The target is an HPt (histidine phosphotransfer) domain-containing protein from Sphingomonas, and the sequence used here may be just one domain of it. The site is an almost entirely helical surface, with a hydrophobic middle and charged residues around the edges.

Target sequence: MAEFEARMAVLRERFAVRARGDAGLVEAHARNGDRSALRDLCHALAGTAGMFGFSALGDAAGAVEDAVDEGVAEVQLQHLVTQLLAEVQRLPQGR

The binder is a nanobody (VHH) of 119 residues, numbered sequentially along the chain rather than by an antibody scheme.

Starting binder sequence: EVQLVESGGGVVQPGGSLRLSCAASGSGLSVQGAAWYRQAPGKQRELVALIASYGIKDSADSVKGRFTISRVNAKDTVYLQMNSLRPEDTALYYCYMYIRRRGVSEDYWGQGTLVTVSS

Backbone model:
Amino acid sequence: MAEFEARMAVLRERFAVRARGDAGLVEAHARNGDRSALRDLCHALAGTAGMFGFSALGDAAGAVEDAVDEGVAEVQLQHLVTQLLAEVQRLPQGR
Amino acid sequence: EVQLVESGGGVVQPGGSLRLSCAASGSGLSVQGAAWYRQAPGKQRELVALIASYGIKDSADSVKGRFTISRVNAKDTVYLQMNSLRPEDTALYYCYMYIRRRGVSEDYWGQGTLVTVSS
Repeated sequence: MAEFEARMAVLRERFAVRARGDAGLVEAHARNGDRSALRDLCHALAGTAGMFGFSALGDAAGAVEDAVDEGVAEVQLQHLVTQLLAEVQRLPQGR
Repeated sequence: EVQLVESGGGVVQPGGSLRLSCAASGSGLSVQGAAWYRQAPGKQRELVALIASYGIKDSADSVKGRFTISRVNAKDTVYLQMNSLRPEDTALYYCYMYIRRRGVSEDYWGQGTLVTVSS
């Protein structure tokens, strides 16, 4: 029981640290108009965030991924990216 | 509609090897990550190994160096290579996948495949 919970906490923290570190990449891809790189990063974020129970982050990343696939207008995409970045900031601080 | 099919379990001698596989069936699937869990008689289910899309790959200390999780990018299949097997590895091994379909992500579990390590 405690061992399993401790292992999962380590994995969640590792993910949170990596995702926080990638906030700059998300922002840069959006700024540079590199929708393909943005989509790929958001795809990975969405899946892993969901696996670890960060569902709000997962949903926000998934929404960006879907918006790129659907070819939505730049204004709408920037709104979704802003929401994603906000969810990244809400992740627990790592040690 | 989505089904996980495990295979590769069986009876093996100590020191032997087995390769478990788990395949997701269905259309429009995006396998986001996968894991293998095991449950030995009288024990709680424990995480054995995990692989995720965001560069996260991990395994339990008790199997580190002996078990390797992998996936084939072109297929919805995940493997667990189990080397240097010990009697304490005897358990029912469950495949777990986190799968995204049409904007919705859900957990899926296999039925389990039995691994018995005995002399």

All structures are computed, and each effect comes from comparing predicted interfaces rather than from measurement.

On the target, L11, F15, M51 and F52 form the hydrophobic middle, next to the small residues A44, G47, T48 and G50. R7, R14 and R18 line one side, while H43, E65 and D66 lie on another. The starting binder meets this surface with all three CDRs and some framework. Each variant is made from, and compared with, the parent sequence, meaning the best design so far.

The first variant combines Q32I in CDR1 with D58Y in CDR2. Binder Q32 rests on target G47 and hydrogen-bonds to its backbone, while D58 lies against target R7 and L11 and forms a salt bridge with R7. The pair is predicted to strengthen binding, and both swaps enter the parent sequence. I32 covers G47 and T48, Y58 keeps the R7 and L11 contacts without the salt bridge, and binder S30 gains a hydrogen bond to target H43. Added nonpolar contact may outweigh the two polar interactions given up, though this variant cannot divide the credit.

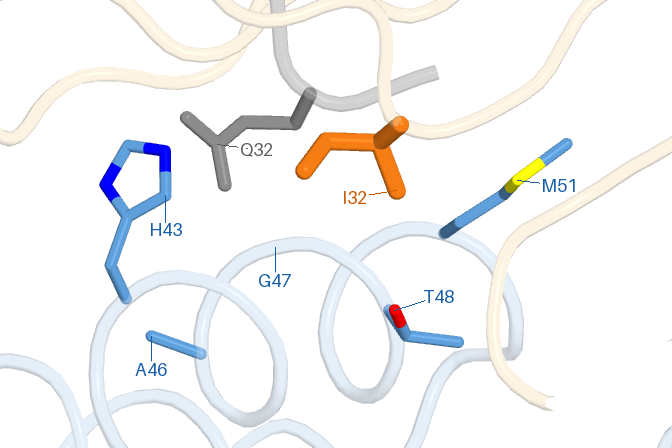
Q32I near target H43, G47, T48 and M51, with the old side chain in gray, the new one in orange and target residues in blue. Here and below, any dashes link polar atoms that lie close in one sampled model; some don't hold up in repeat predictions, and the text doesn't count them.

S53T and K57D both fall in CDR2. S53 only grazes target T48, and the backbone of K57 hydrogen-bonds to target R14. Predicted affinity falls, so the parent sequence stays. T53 makes new hydrogen bonds to A44 and T48, but D57 has no lasting contact, and binder I32 slips off T48 as S30 and R100 lose packing against target H43. The losses may outweigh the new bonds, and either swap could be responsible.

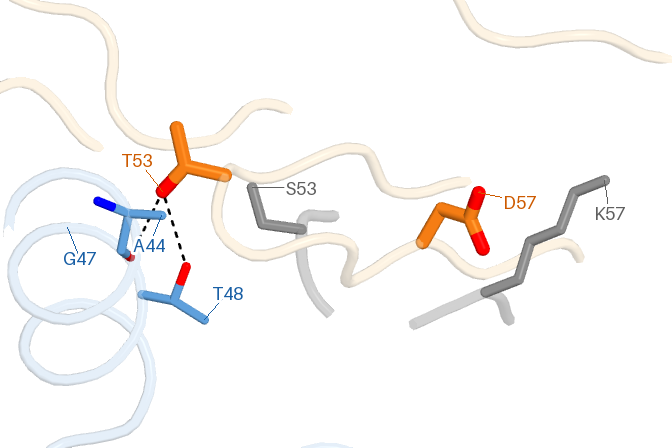
S53T and K57D, with target A44, G47 and T48.

Y54R replaces a CDR2 tyrosine that nestles among target F15, R18, D22, L45 and T48, hydrogen-bonding to D22 through its side chain and to R18 through its backbone. This variant is predicted to bind far worse and is dropped. It cannot be placed reliably on the target. Arginine could in principle pair with D22, but it probably fills the largely nonpolar pocket poorly and brings a positive charge close to R18.

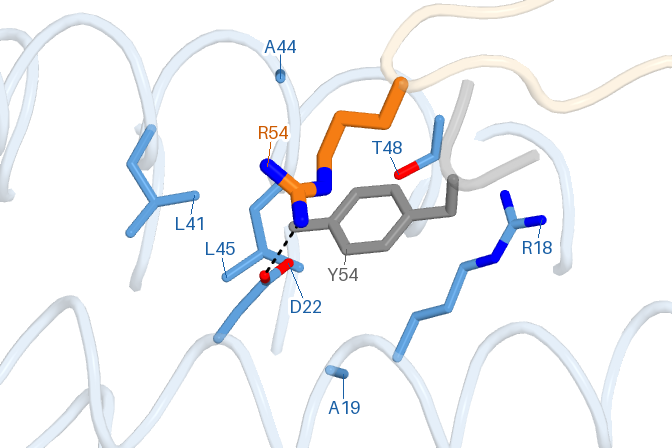
Y54R, with target R18, A19, D22, L45 and T48.

S53N comes together with I56L, again in CDR2. S53 has only its faint contact with target T48, whereas I56 sits against target L11, F15 and F52. Predicted binding is improved, and both swaps are carried forward. N53 just brushes A44 and T48. L56 keeps F15 and F52 and trades L11 for R14 and R18, while binder I32 now also reaches target M51. Leucine's different branching may fit this spot better, although neither swap is tested alone.

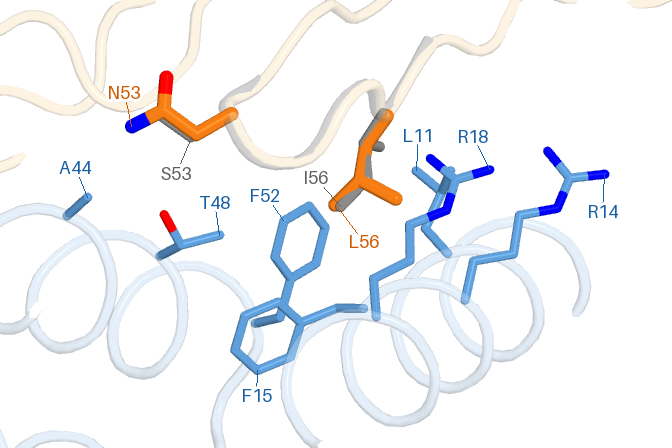
I56L and S53N, with target L11, R14, F15, R18, T48 and F52.

Another CDR2 variant pairs A52M with S59E. Binder A52 is tucked against target M51 and F52, and S59 is at the fringe of target R7. Together they are expected to hurt badly, and neither is kept. With no dependable model of the complex, the cause is uncertain, but methionine may be too long for the space an alanine occupies.

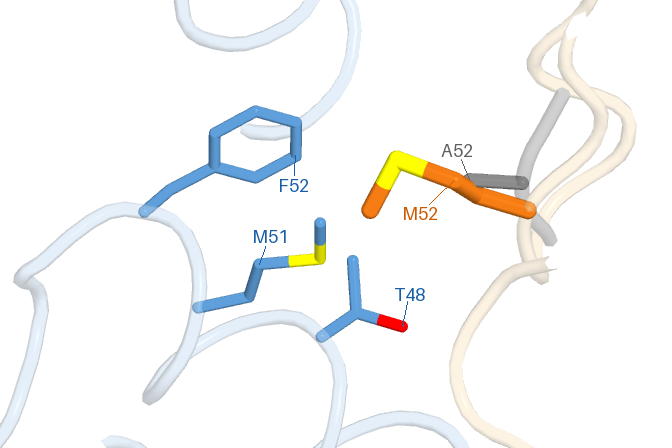
A52M, with target T48, M51 and F52.

G103S adds a small polar side chain in CDR3, where the glycine skims target E65 and D66. Predicted binding is essentially unchanged, and the parent sequence keeps its glycine. S103 does hydrogen-bond to D66. At an exposed edge, such a bond probably gains little over the bonds both groups could make with water.

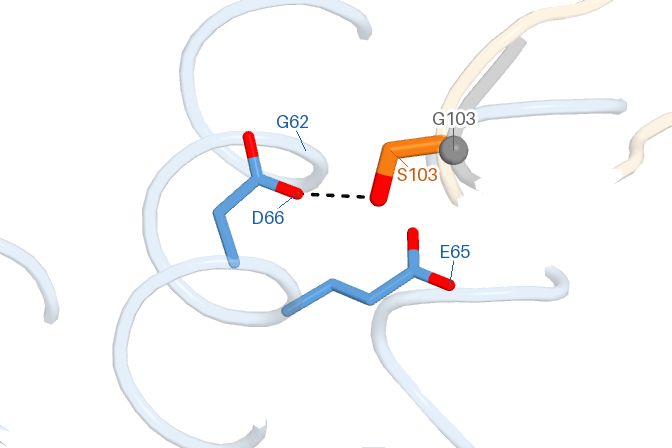
G103S, with target G62, E65 and D66.

I32K and R100L change CDR1 and CDR3 at once. I32 covers target G47, T48 and M51, while R100 leans on target H43 and forms a salt bridge with E65 (its partner in the starting design is D66). Predicted affinity falls sharply, and the variant is set aside. No convincing binding geometry remains. One swap puts a charge on a mostly nonpolar patch and the other removes a charge pair, so either could be the cause.

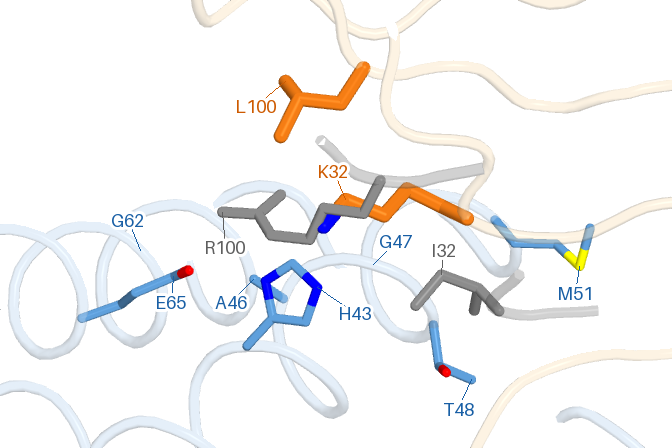
I32K and R100L, with target H43, G47, T48, M51 and E65.

Y58D restores the starting aspartate, alongside Y98R in CDR3. Y58 contacts target R7 and L11, and Y98 lies over target G50 and M51. The combination is predicted to weaken binding greatly and is not kept. The binder's placement becomes uncertain. Since the starting design accommodates D58, suspicion falls more on the arginine, which replaces an aromatic ring with a charge against an uncharged surface.

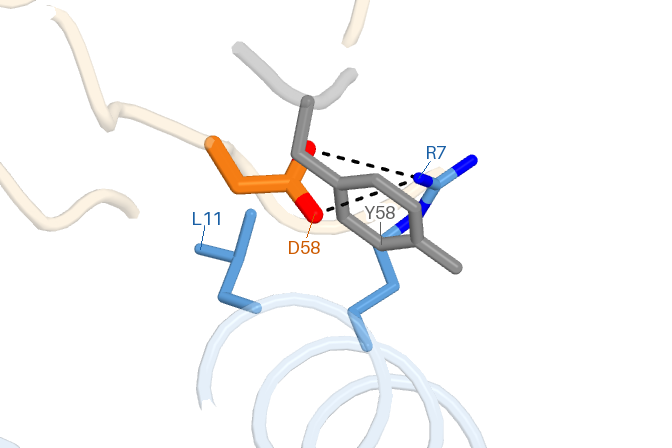
Y58D, with target R7 and L11.

Y98N changes only the tyrosine over target G50 and M51. Predicted binding is strongly reduced, so Y98 stays. The asparagine variant has no well-defined docked position. Glycine leaves a flat, open spot on a helix that a ring can cover, and a short polar amide probably cannot do the same.

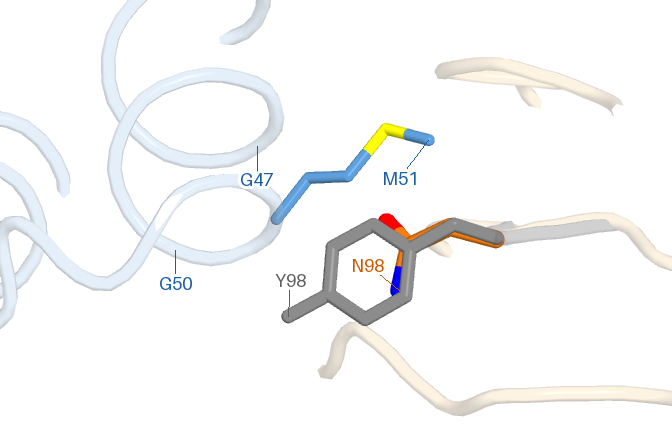
Y98N laid onto the earlier design's pose, with target G47, G50 and M51.

G33P in CDR1 accompanies Y98W. G33 makes slight contact with target M51, next to where Y98 covers G50 and M51. This variant is predicted to bind much worse and is discarded. Its modelled complex is too uncertain to read. Tryptophan may be too large, or proline may distort CDR1, so the result does not show whether another aromatic residue could serve at 98.

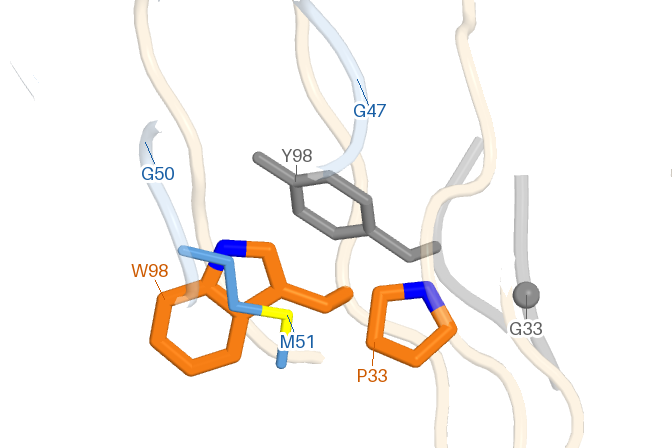
Y98W and G33P, with target G47, G50 and M51.

Y54I and R100A alter opposite sides of the interface. Y54 fills the pocket of target F15, R18, A19, D22, L45 and T48, and R100 engages target H43 and E65. The swaps are expected to hurt severely, and the parent sequence stands. The binder finds no settled position. Isoleucine lacks both the ring and the hydroxyl that reaches D22, and alanine cannot form a salt bridge, but their effects cannot be separated.

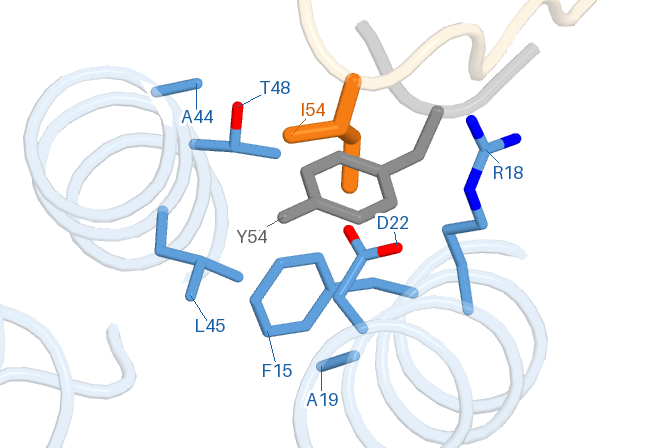
Y54I, with target F15, R18, A19, D22, L45 and T48.

R100Y alone replaces the arginine that meets target H43 and E65. Predicted affinity drops steeply, and R100 is retained. There is no trustworthy complex to inspect. Tyrosine offers bulk and hydrogen bonding but no charge, which suggests that the positive charge near E65 matters. That reading also fits the variants carrying leucine or alanine here.

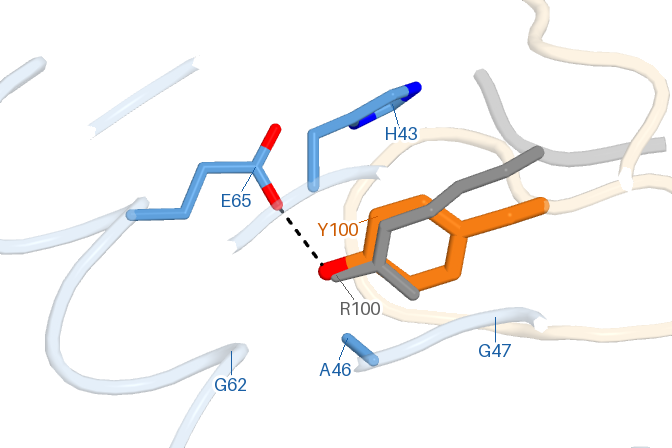
R100Y, with target H43, G47 and E65.

S59D in CDR2 is paired with Y96W in CDR3. Both old residues make only marginal contacts, S59 with target R7 and Y96 with target M51. The variant is predicted to bind about as well as the parent sequence and is not adopted. W96 presses more fully against M51, but D59 finds no steady partner and binder L50 loses target L11, so gain and loss may cancel. That an acidic residue is tolerated at 59 hints that A52M was the more damaging half of the earlier pair with S59E.

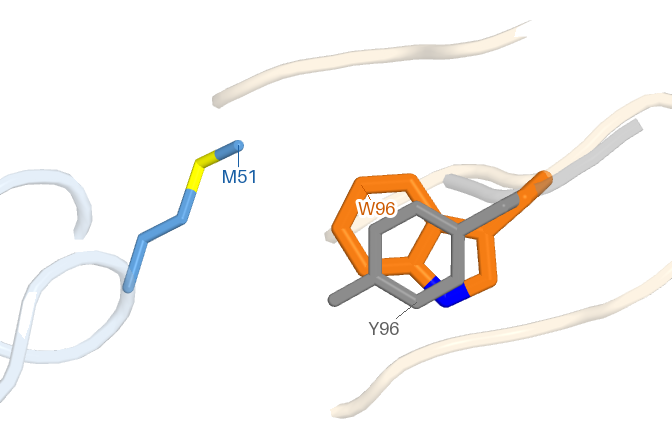
Y96W, with target M51.

Y58S shrinks the CDR2 side chain that lies against target R7 and L11. The swap is predicted to strengthen binding and joins the parent sequence. S58 touches only L11, while the framework gains two hydrogen bonds through its backbone, from binder L47 to target R7 and from binder D61 to target E3. A smaller residue may let the framework settle closer to the target's first helix. Evidently the ring introduced in the first variant is not needed here.

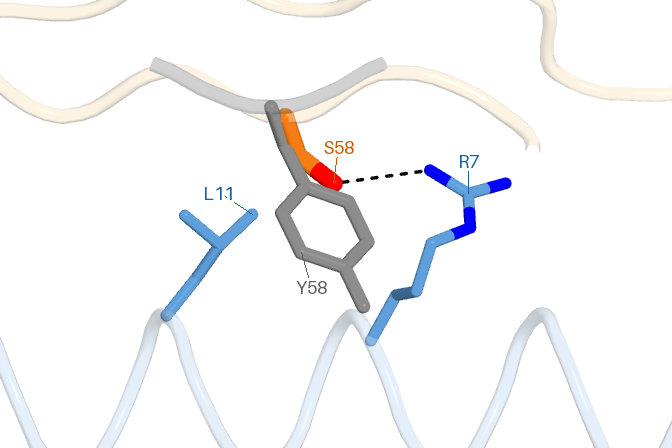
Y58S, with target R7 and L11.

A34V in CDR1 and A52I in CDR2 enlarge two alanines. A34 is just within reach of target M51, and A52 sits against target M51 and F52. Predicted binding is greatly reduced, and both alanines stay. The variant yields no credible bound arrangement. As with A52M, crowding at position 52 is a plausible cause, though both variants carry a second swap.

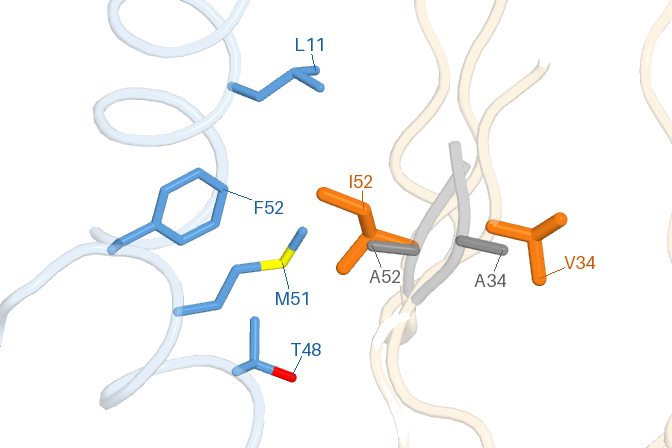
A52I and A34V, with target L11, T48, M51 and F52.

I32Q returns the starting glutamine to the position that covers target G47, T48 and M51. The reversal is predicted to weaken binding substantially, so I32 remains. The complex is no longer modelled with confidence, even though the starting design accommodates Q32. This single swap indicates that, in the present background, the patch prefers a nonpolar side chain, in line with the variant containing I32K.

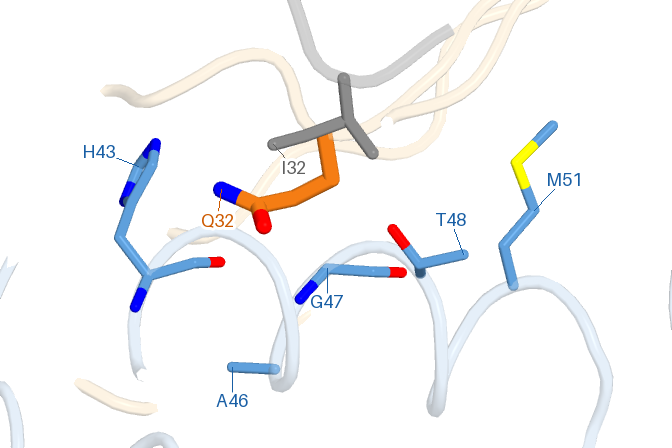
I32Q, with target H43, G47, T48 and M51.

G55F in CDR2 comes with Y96S in CDR3. The backbone of G55 hydrogen-bonds to target R18, and Y96 lightly contacts target M51. Predicted affinity falls a long way, and neither swap is kept. No reliable placement emerges. Phenylalanine may disturb a turn that depends on glycine, or serine may remove support for the binder's own loops; the contacts do not distinguish these.

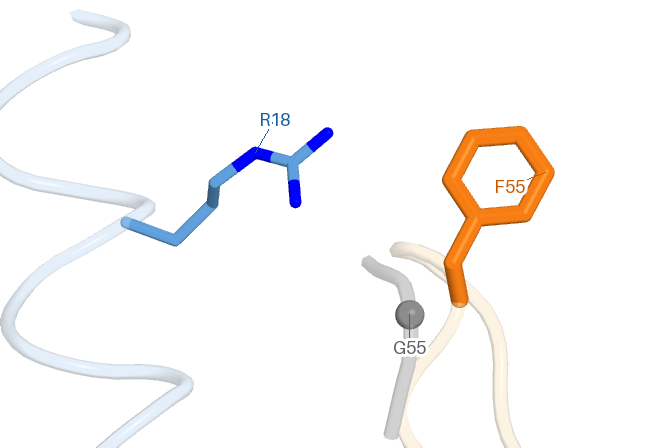
G55F, with target R18.

The best design overall is the parent sequence reached with Y58S. It differs from the start by Q32I, S53N, I56L and D58S, has a confidently modelled interface, and is predicted to bind far better than the starting design.

Final binder sequence: EVQLVESGGGVVQPGGSLRLSCAASGSGLSVIGAAWYRQAPGKQRELVALIANYGLKSSADSVKGRFTISRVNAKDTVYLQMNSLRPEDTALYYCYMYIRRRGVSEDYWGQGTLVTVSS

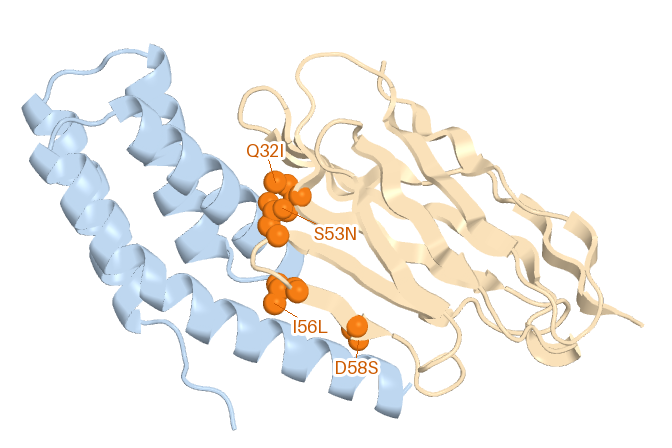
The whole final complex, with the target in pale blue, the binder in pale orange and side chains that differ from the start as orange spheres.

For this target, the predictions favor a close nonpolar fit with a few well-placed polar anchors. Single swaps give the clearest support to four binder positions: tyrosine at 54, filling the pocket by target F15 and L45 and bonding to D22; isoleucine at 32, over target G47, T48 and M51; tyrosine at 98, over target G50 and M51; and arginine at 100, against target H43 and E65. At 58, a small serine is preferred to tyrosine. Binder L50, A52 and L56 complete the cover of the hydrophobic middle, and the predictions lean toward keeping A52 and G55 small, though that evidence comes from paired swaps.

The predictions argue against polar or charged replacements at 32 and 98, losing the ring at 54, and removing the charge at 100. Extra contacts alone are a poor guide, since variants that add them at 53, 96 or 103 bring no predicted gain.